# Mutating a minibinder against a DUF3122 domain-containing protein

The target was a DUF3122 domain-containing protein from unclassified Synechococcales.

Target sequence: MERSARAIGLSARLVGVAWGECWARKWAGALKRGIRQGWAIALASLFLWLGLWSGFPAPAQASIHSYPEGDPQTGSQIDQIDQQVMYRSRLSLRDNQDQAWQTILFKRIKAGQVIDFQLRLISFPGQAELPHPEALRVEQGNFQQWELPDQTLLDPQLQTVVTSLGQYDAKPLIASLERTAPLTLTVTLADQAPRQLLVPPYVLREWLQLKDLP

Starting binder sequence: DDDDDDDDEEDLKKMEELFQEFVERLAGMEGASEEALEELYFEYVDKFEDKFPYNKNFGKFLKLMQELLQ

Structure prediction before any mutation:
């Protein structure tokens, strides 16, 4: 498929999808980097000015300058217990149809208490459509199974992308996860056969470490 | 809250810069494989989450990237 050869077509397709009107005409003129970059820059500026800014920002206002970045062991403000700390494990996976997903296990802690423990699955756009609510099935060999409740619709920040993203309560999984044998995540899709994602043992070692972080 | 407005405006500028970076890299990937596009997309999902954790604009940012890729 010529998706990569359609990078110019991506700009023209975005123009057609977004408006189908005079926006393409505005960018027919000279731009600093050409027509495709000009359209992308214009759309980015319009999006950030109109879309991102026009919504009420609802970041956790209690985490002004102290939210952690990625690696829990290098978090800059982890010693401030009255602020939120987030630990994340991120992995890109291929499903059983060789399509890409991002898998993120994250734990958020406030005042020494776990307030959020989520597994997030993000599909590449156009590859899968996730129904909500729909539990995520997790299996470890033939010996253990979990069903993680779908919490995607409870998170306001996700509402514009719920068809390509699922967020699930990880607490049932974490409560009894003890082995590093691979996990199989079975994702139900709208109007398609379910997809299976294999979480390899090295990721499970990371998840077990994340489970025990304070 | 006026302090939140100032912080939001600075954050919006940083988000615009991040999105412009994505766009410039996407533009330089003429002829790139689908796998390269997937890697780019997930790289910027990660970058947004690292810089702006739990930001209400996460879904909007992803949606704009998705529209450029479709």
């Amino acid at each position: 498929m010529e998706r990569s050869a359609r990078a110019i077509g991506l700009s023209a397709r975005l123009v057609g999808v977004a408006w189908g009107e005079c926006w393409a005409r505005k960018w027919a003129g000279a731009l600093k980097r050409g027509i495709r970059q000009g359209w992308a820059i214009a759309l980015a500026s319009l999006f950030l000015w109109l879309g991102l800014w026009s919504g009420f920002p609802a970041p956790a206002q209690a985490s002004i300058h102290s939210y952690p970045e990625g690696d829990p062991q290098t978090g800059s403000q982890i010693d401030q217990i009255d602020q939120q700390v987030m630990y994340r494990s991120r992995l890109s996976l291929r499903d059983n149809q060789d399509q890409a997903w991002q898998t993120i296990l994250f734990k958020r802690i406030k005042a020494g208490q776990v307030i959020d423990f989520q597994l997030r699955l993000i599909s590449f756009p156009g590859q899968a459509e996730l129904p909500h609510p729909e539990a995520l099935r997790v299996e470890q060999g033939n010996f253990q199974q979990w069903e993680l409740p779908d919490q995607t619709l409870l998170d306001p920040q996700l509402q514009t992308v719920v068809t390509s993203l699922g967020q699930y309560d990880a607490k049932p999984l974490i409560a009894s996860l003890e082995r590093t044998a691979p996990l199989t995540l079975t994702v139900t899709l709208a109007d398609q056969a379910p997809r299976q994602l294999l979480v390899p043992p090295y990721v499970l070692r990371e998840w077990l470490q994340l489970k025990d972080l304070p | 809250d006026d302090d939140d407005d100032d912080d939001d405006e600075e954050d919006l500028k940083k988000m615009e810069e991040l999105f412009q970076e994505f766009v410039e890299r996407l533009a330089g990937m003429e002829g790139a494989s689908e796998e390269a596009l997937e890697e780019l997309y997930f790289e910027y999902v990660d970058k947004f989450e690292d810089k702006f954790p739990y930001n209400k604009n996460f879904g909007k940012f992803l949606k704009l990237m998705q529209e450029l890729l479709q």

Every structure and binding outcome here was computed rather than measured.

## E30M

Per the model, E30M sent binding sharply downward from that of the starting design, the first incumbent. The binder's loop residue E30 had made no consistent target contact, and the mutant could not be placed reliably. The contacts left this loss unexplained.

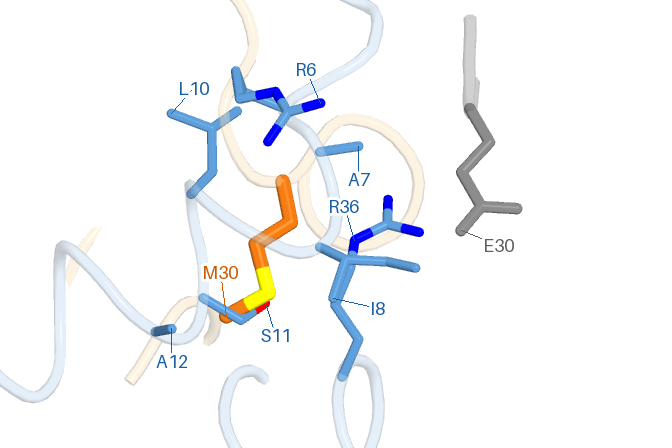
E30M overlaid on the earlier pose near target R6, I8 and R36, with the old side chain gray, the new one orange and target residues blue. Throughout, dashed lines are the polar contacts of just the one model drawn; the text follows the consensus of the predictions, so the two can differ.

## E38D

As for E38D, the binder was predicted to bind far worse. In helix 2, E38 had formed a salt bridge with target R94 and rested against A100 and F124. The mutant had no trustworthy placement. Aspartate keeps the charge but is one carbon shorter, so reach may have mattered.

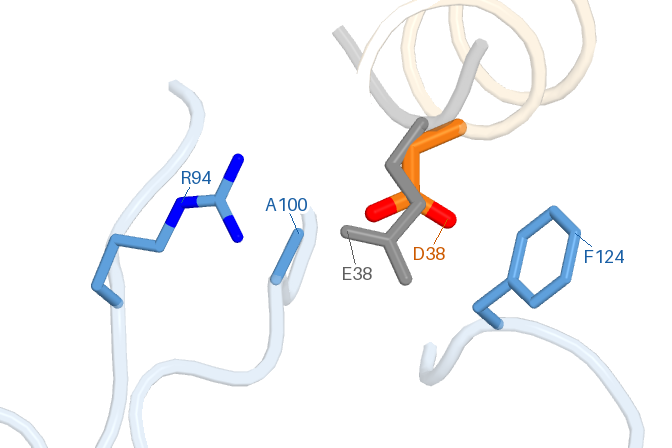
E38D with target R94, A100 and F124.

## F42L

With F42L, predicted binding suffered badly. The ring of F42, in helix 2, had lain against target A100, W101, Q102, I122, S123 and F124. The leucine mutant's position was uncertain. Leucine is also hydrophobic, but probably could not cover this broad patch as a flat ring did.

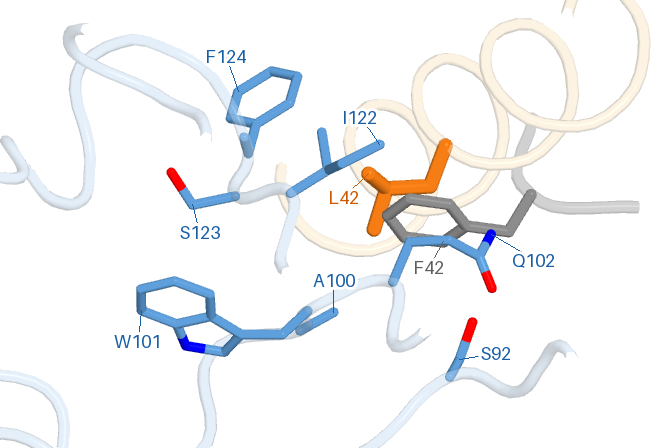
F42L with target A100, W101, Q102 and I122 through F124.

## F61Q

F61Q was an affinity-reducing change in the model. F61, in helix 3, had only grazed target L52, and no dependable complex emerged for the mutant. A polar side chain might have disturbed the binder's own packing, though the contacts could not show this.

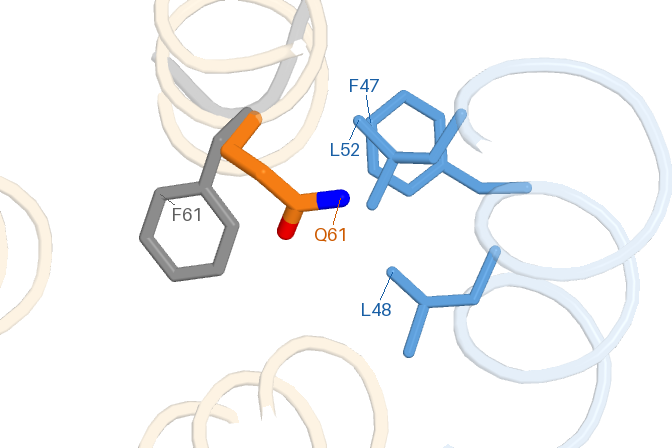
F61Q overlaid on the earlier pose beside target F47, L48 and L52.

## E24R, Y41I and V45I

Predicted binding after E24R, Y41I and V45I was greatly reduced. E24, in helix 1, had no lasting target contact. In helix 2, Y41 had leaned on target F124 and P125, while V45 brushed Q102 and I122. The mutant could not be positioned with confidence. Losing the ring at 41 was a plausible cause, but no mutation was tested alone.

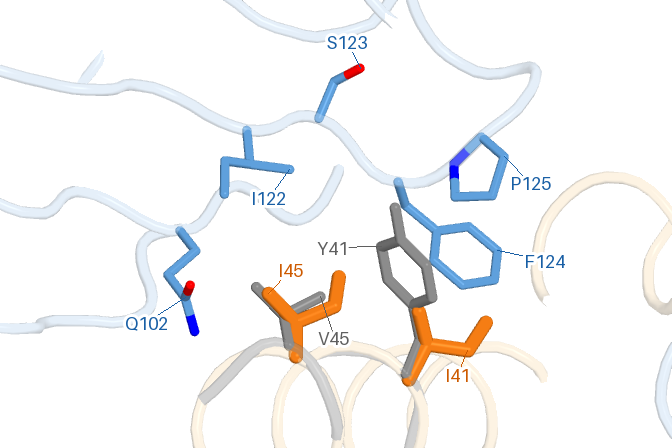
Y41I and V45I overlaid on the earlier pose near target Q102, I122, F124 and P125.

## E49Q and Q66E

Per the model, E49Q with Q66E moved binding sharply upward, and this mutant became the incumbent. In helix 2, E49 had formed a salt bridge with target R120. Q49 hydrogen-bonded to both R120 and Q102 and kept the backbone bond to R88. An amide can donate as well as accept hydrogen bonds, which may have suited these mixed partners. In helix 3, E66 stayed against target P125 but lacked Q66's bond to S164.

The binder also repositioned, losing contacts with target L52 and W53 while its E38 gained a hydrogen bond to Q127 and its P53 a backbone bond to Q157. Neither mutation could be credited separately.

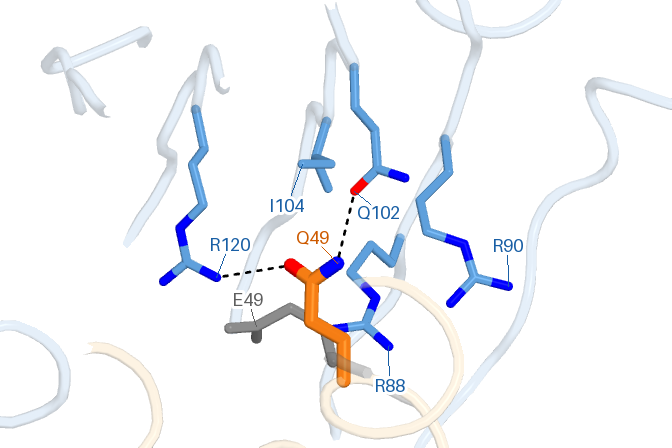
E49Q with target R88, Q102 and R120.

## K14R and Y41W

As for K14R with Y41W, the binder was expected to bind about as well as the incumbent, which stayed. Position 14, in helix 1, made no sustained target contact either way. In a shifted pose, W41 kept tyrosine's contacts with target F124 and P125, reached I122 and hydrogen-bonded to the S123 backbone. The larger ring fitted, but the pair brought no net benefit.

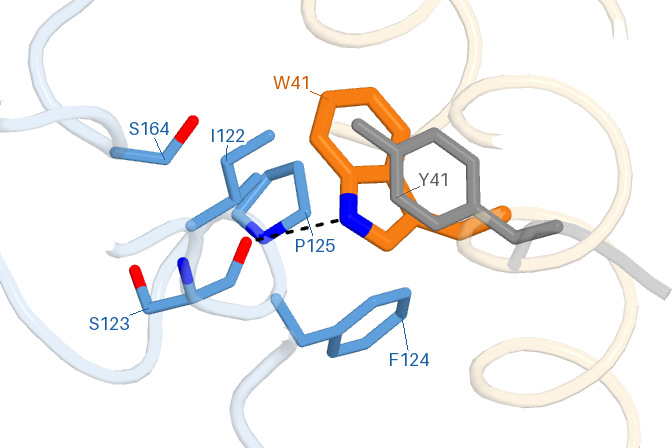
Y41W with target I122, S123, F124 and P125.

## V23M and Y54H

With V23M and Y54H, modelled binding suffered heavily. Neither residue at 23, in helix 1, engaged the target consistently. The binder's loop residue Y54 had lain against target Q84, M86 and R108 and hydrogen-bonded to the M86 backbone. H54 instead touched and bonded to E69, and the displaced binder lost backbone bonds from P53 and N55 to target Q157. The smaller, more polar ring may have anchored the loop poorly, although V23M could have contributed.

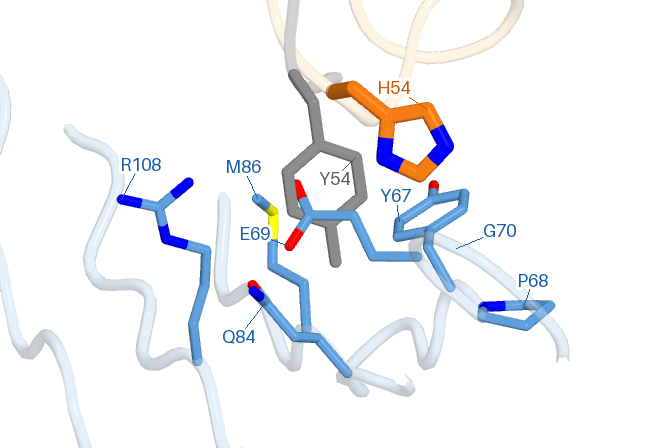
Y54H with target E69, Q84, M86 and R108.

## Q20N, D50E and N55Y

Together, Q20N, D50E and N55Y were strongly affinity-reducing in the prediction. Position 20, in helix 1, still had no regular target partner. In helix 2, D50 had paired with target R88, whereas the longer E50 paired with R90 and touched and hydrogen-bonded to Y67. In the loop, Y55 kept the backbone bond to target Q157, but the pose moved and Y54 lost target R108. Redirecting the acid may have hurt, but its effect was not isolated.

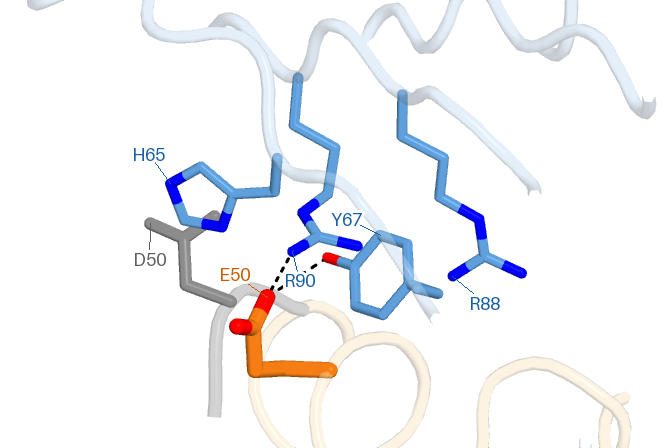
D50E with target Y67, R88 and R90.

## Y54F

Predicted binding after Y54F was essentially unchanged, so the incumbent stayed. F54 gave up the hydrogen bond to the target's M86 backbone but, in an adjusted pose, kept Q84, M86 and R108 and added V85. Set beside the histidine mutant, this suggested that a six-membered aromatic ring mattered more than the hydroxyl.

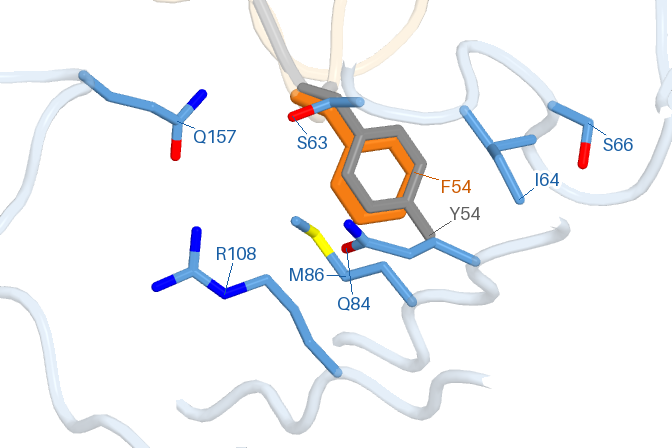
Y54F, with the old binder overlaid on the new pose, near target Q84, M86 and R108.

## L37K, Y41W and N55S

Per the model, L37K, Y41W and N55S moved binding upward, and all were carried into a new incumbent. K37, in helix 2, only skimmed target F124, as leucine had. W41 again added target I122 and the S123 backbone bond, while S55 preserved the backbone bond to Q157. As the binder shifted, its K56 met target P156, though E34 lost target Q127 and L69 lost F124. Because Y41W had been neutral alongside K14R, tryptophan could not simply be given the credit.

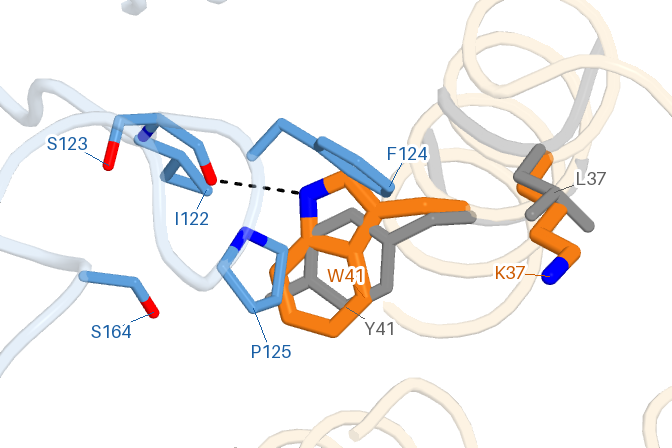
Y41W and L37K, with the old binder overlaid on the new pose, near target I122 through P125.

## F58L

As for F58L, the binder ended up with better predicted binding, and the mutant took over as incumbent. F58, in helix 3, had pressed against target R120, L158 and L165, whereas L58 touched Q157 instead. Farther along that helix, E66 gained contact with target T163 and hydrogen bonds to the T163 and S164 backbone. The smaller side chain may have let the helix settle more favorably against this target loop.

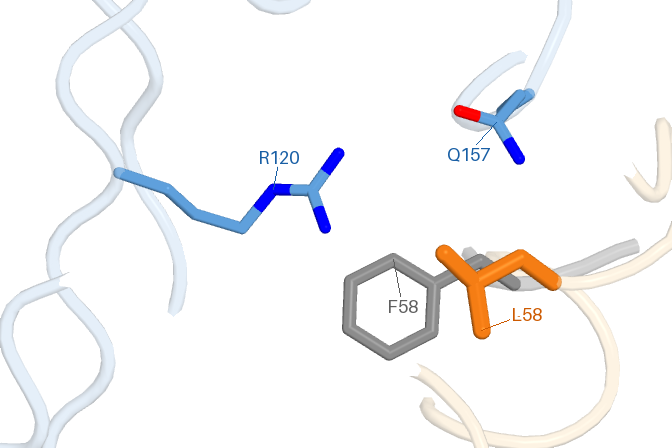
F58L, with the old binder overlaid on the new pose, beside target R120 and Q157.

## E39A

With E39A, computed binding was largely unaffected, and the incumbent remained. Neither glutamate nor alanine at this helix 2 position held a target contact. Alanine suits helices, and the lost charge was apparently dispensable.

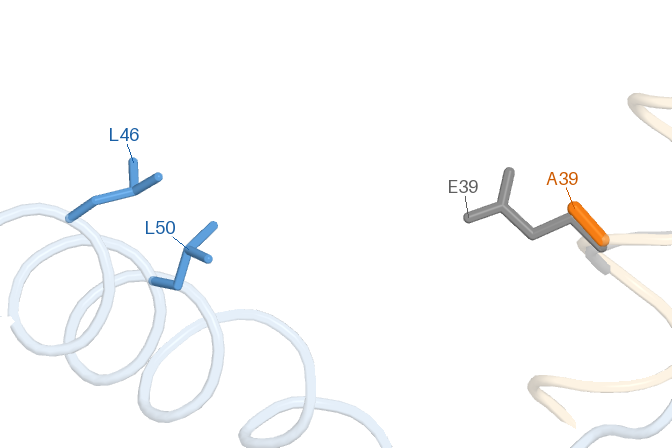
E39A near target L46 and L50.

## K37W

K37W was predicted to be an affinity-reducing change. Tryptophan, like lysine, made only glancing contact with target F124. The pose shifted, however: the binder's D46 lost its salt bridge to target R88, K63 lost V162, and L58 traded Q157 for L158. The added bulk may have disturbed the fit without finding a useful surface.

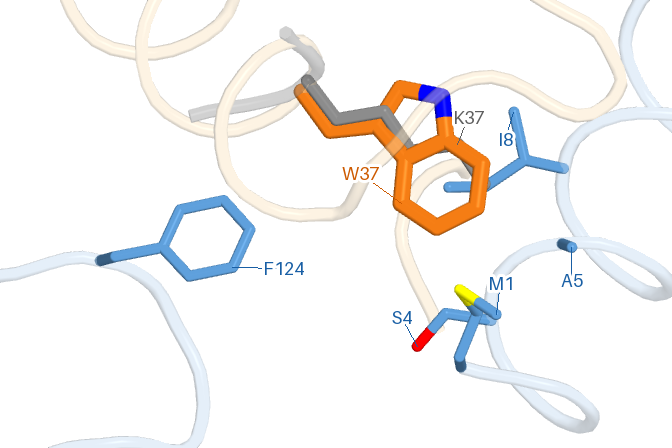
K37W, with the old binder overlaid on the new pose, near target M1, I8 and F124.

## K60M

Modelled binding after K60M was about the same, leaving the incumbent in place. Both side chains at this helix 3 position just brushed target T160, so the charge seemed to matter little.

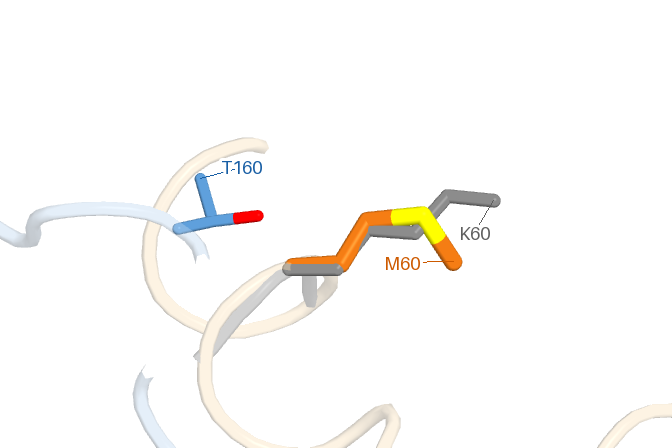
K60M beside target T160.

## F52V and P53V

Per the model, F52V with P53V drove binding steeply downward. In the binder's loop, F52 had lightly touched target Q157, while P53 had rested on Y67 and M86 and made a backbone bond to Q157. Neither valine kept a stable contact, and the binder's S55 and L58 also lost Q157. Proline restricts the backbone, so replacing it may have loosened the loop, though losing F52 could have done so too.

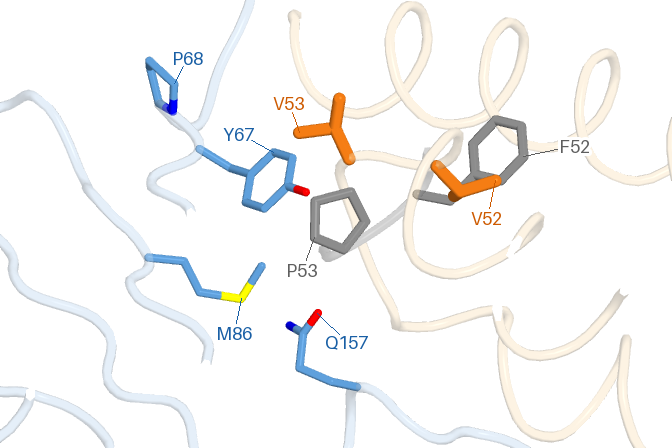
F52V and P53V with target Y67, M86 and Q157.

## W41L and F52L

As for W41L with F52L, the binder was expected to bind far worse. L41 kept target F124 and P125 but lost I122 and the S123 backbone bond, which leucine's side chain cannot make. L52 lost its slight touch on target Q157. The binder's V45 also left I122, and D46 lost its bridge to R88. Each position had lost its ring in an earlier poorly performing combination, so either could have been responsible.

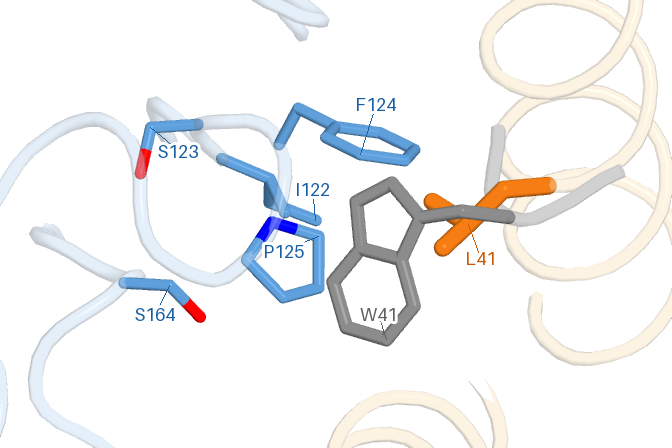
W41L with target I122, S123, F124 and P125.

## The final design

The best design was the incumbent established by F58L, carrying L37K, Y41W, E49Q, N55S, F58L and Q66E. It was predicted to bind far better than the start, with a confidently modelled interface.

Final binder sequence: DDDDDDDDEEDLKKMEELFQEFVERLAGMEGASEEAKEELWFEYVDKFQDKFPYSKNLGKFLKLMEELLQ

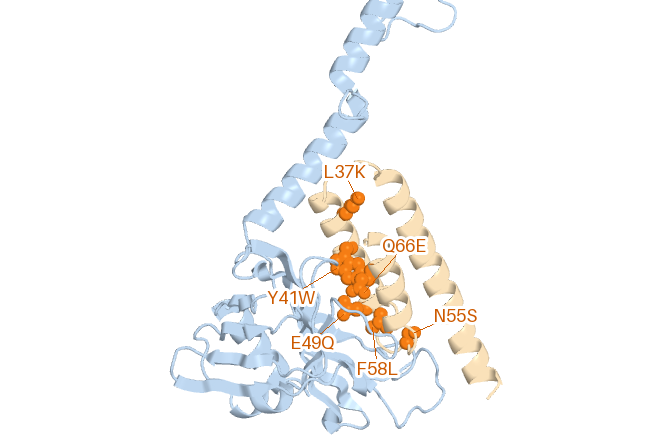
The final complex, with the target pale blue, the binder pale orange and side chains that differ from the start as orange spheres.

## What the predictions favored

On helix 2, the predictions favored aromatic cover for the target patch around I122 to P125: phenylalanine at 42 and tryptophan or tyrosine at 41. Beside it, they preferred glutamate to aspartate at 38. Aspartates at 46 and 50 complemented the target's R88 and R90, while the best design used a neutral glutamine at 49 to link Q102 and R120.

In the binder's loop, they favored keeping F52 and P53, with tyrosine or phenylalanine at 54 against target M86. Backbone bonds from binder positions 53, 55 and 59 held target Q157. On helix 3, leucine was preferred to phenylalanine at 58, with E66 bonding to target T163 and S164.

Positions 39 and 60 tolerated the changes tried. The predictions argued against shrinking 38 or 42, tryptophan at 37, methionine at 30 and glutamine at 61. Aliphatic residues at 41 or 52, valine at 53, histidine at 54 and glutamate at 50 also warranted caution, although each fared poorly only in combination with other mutations.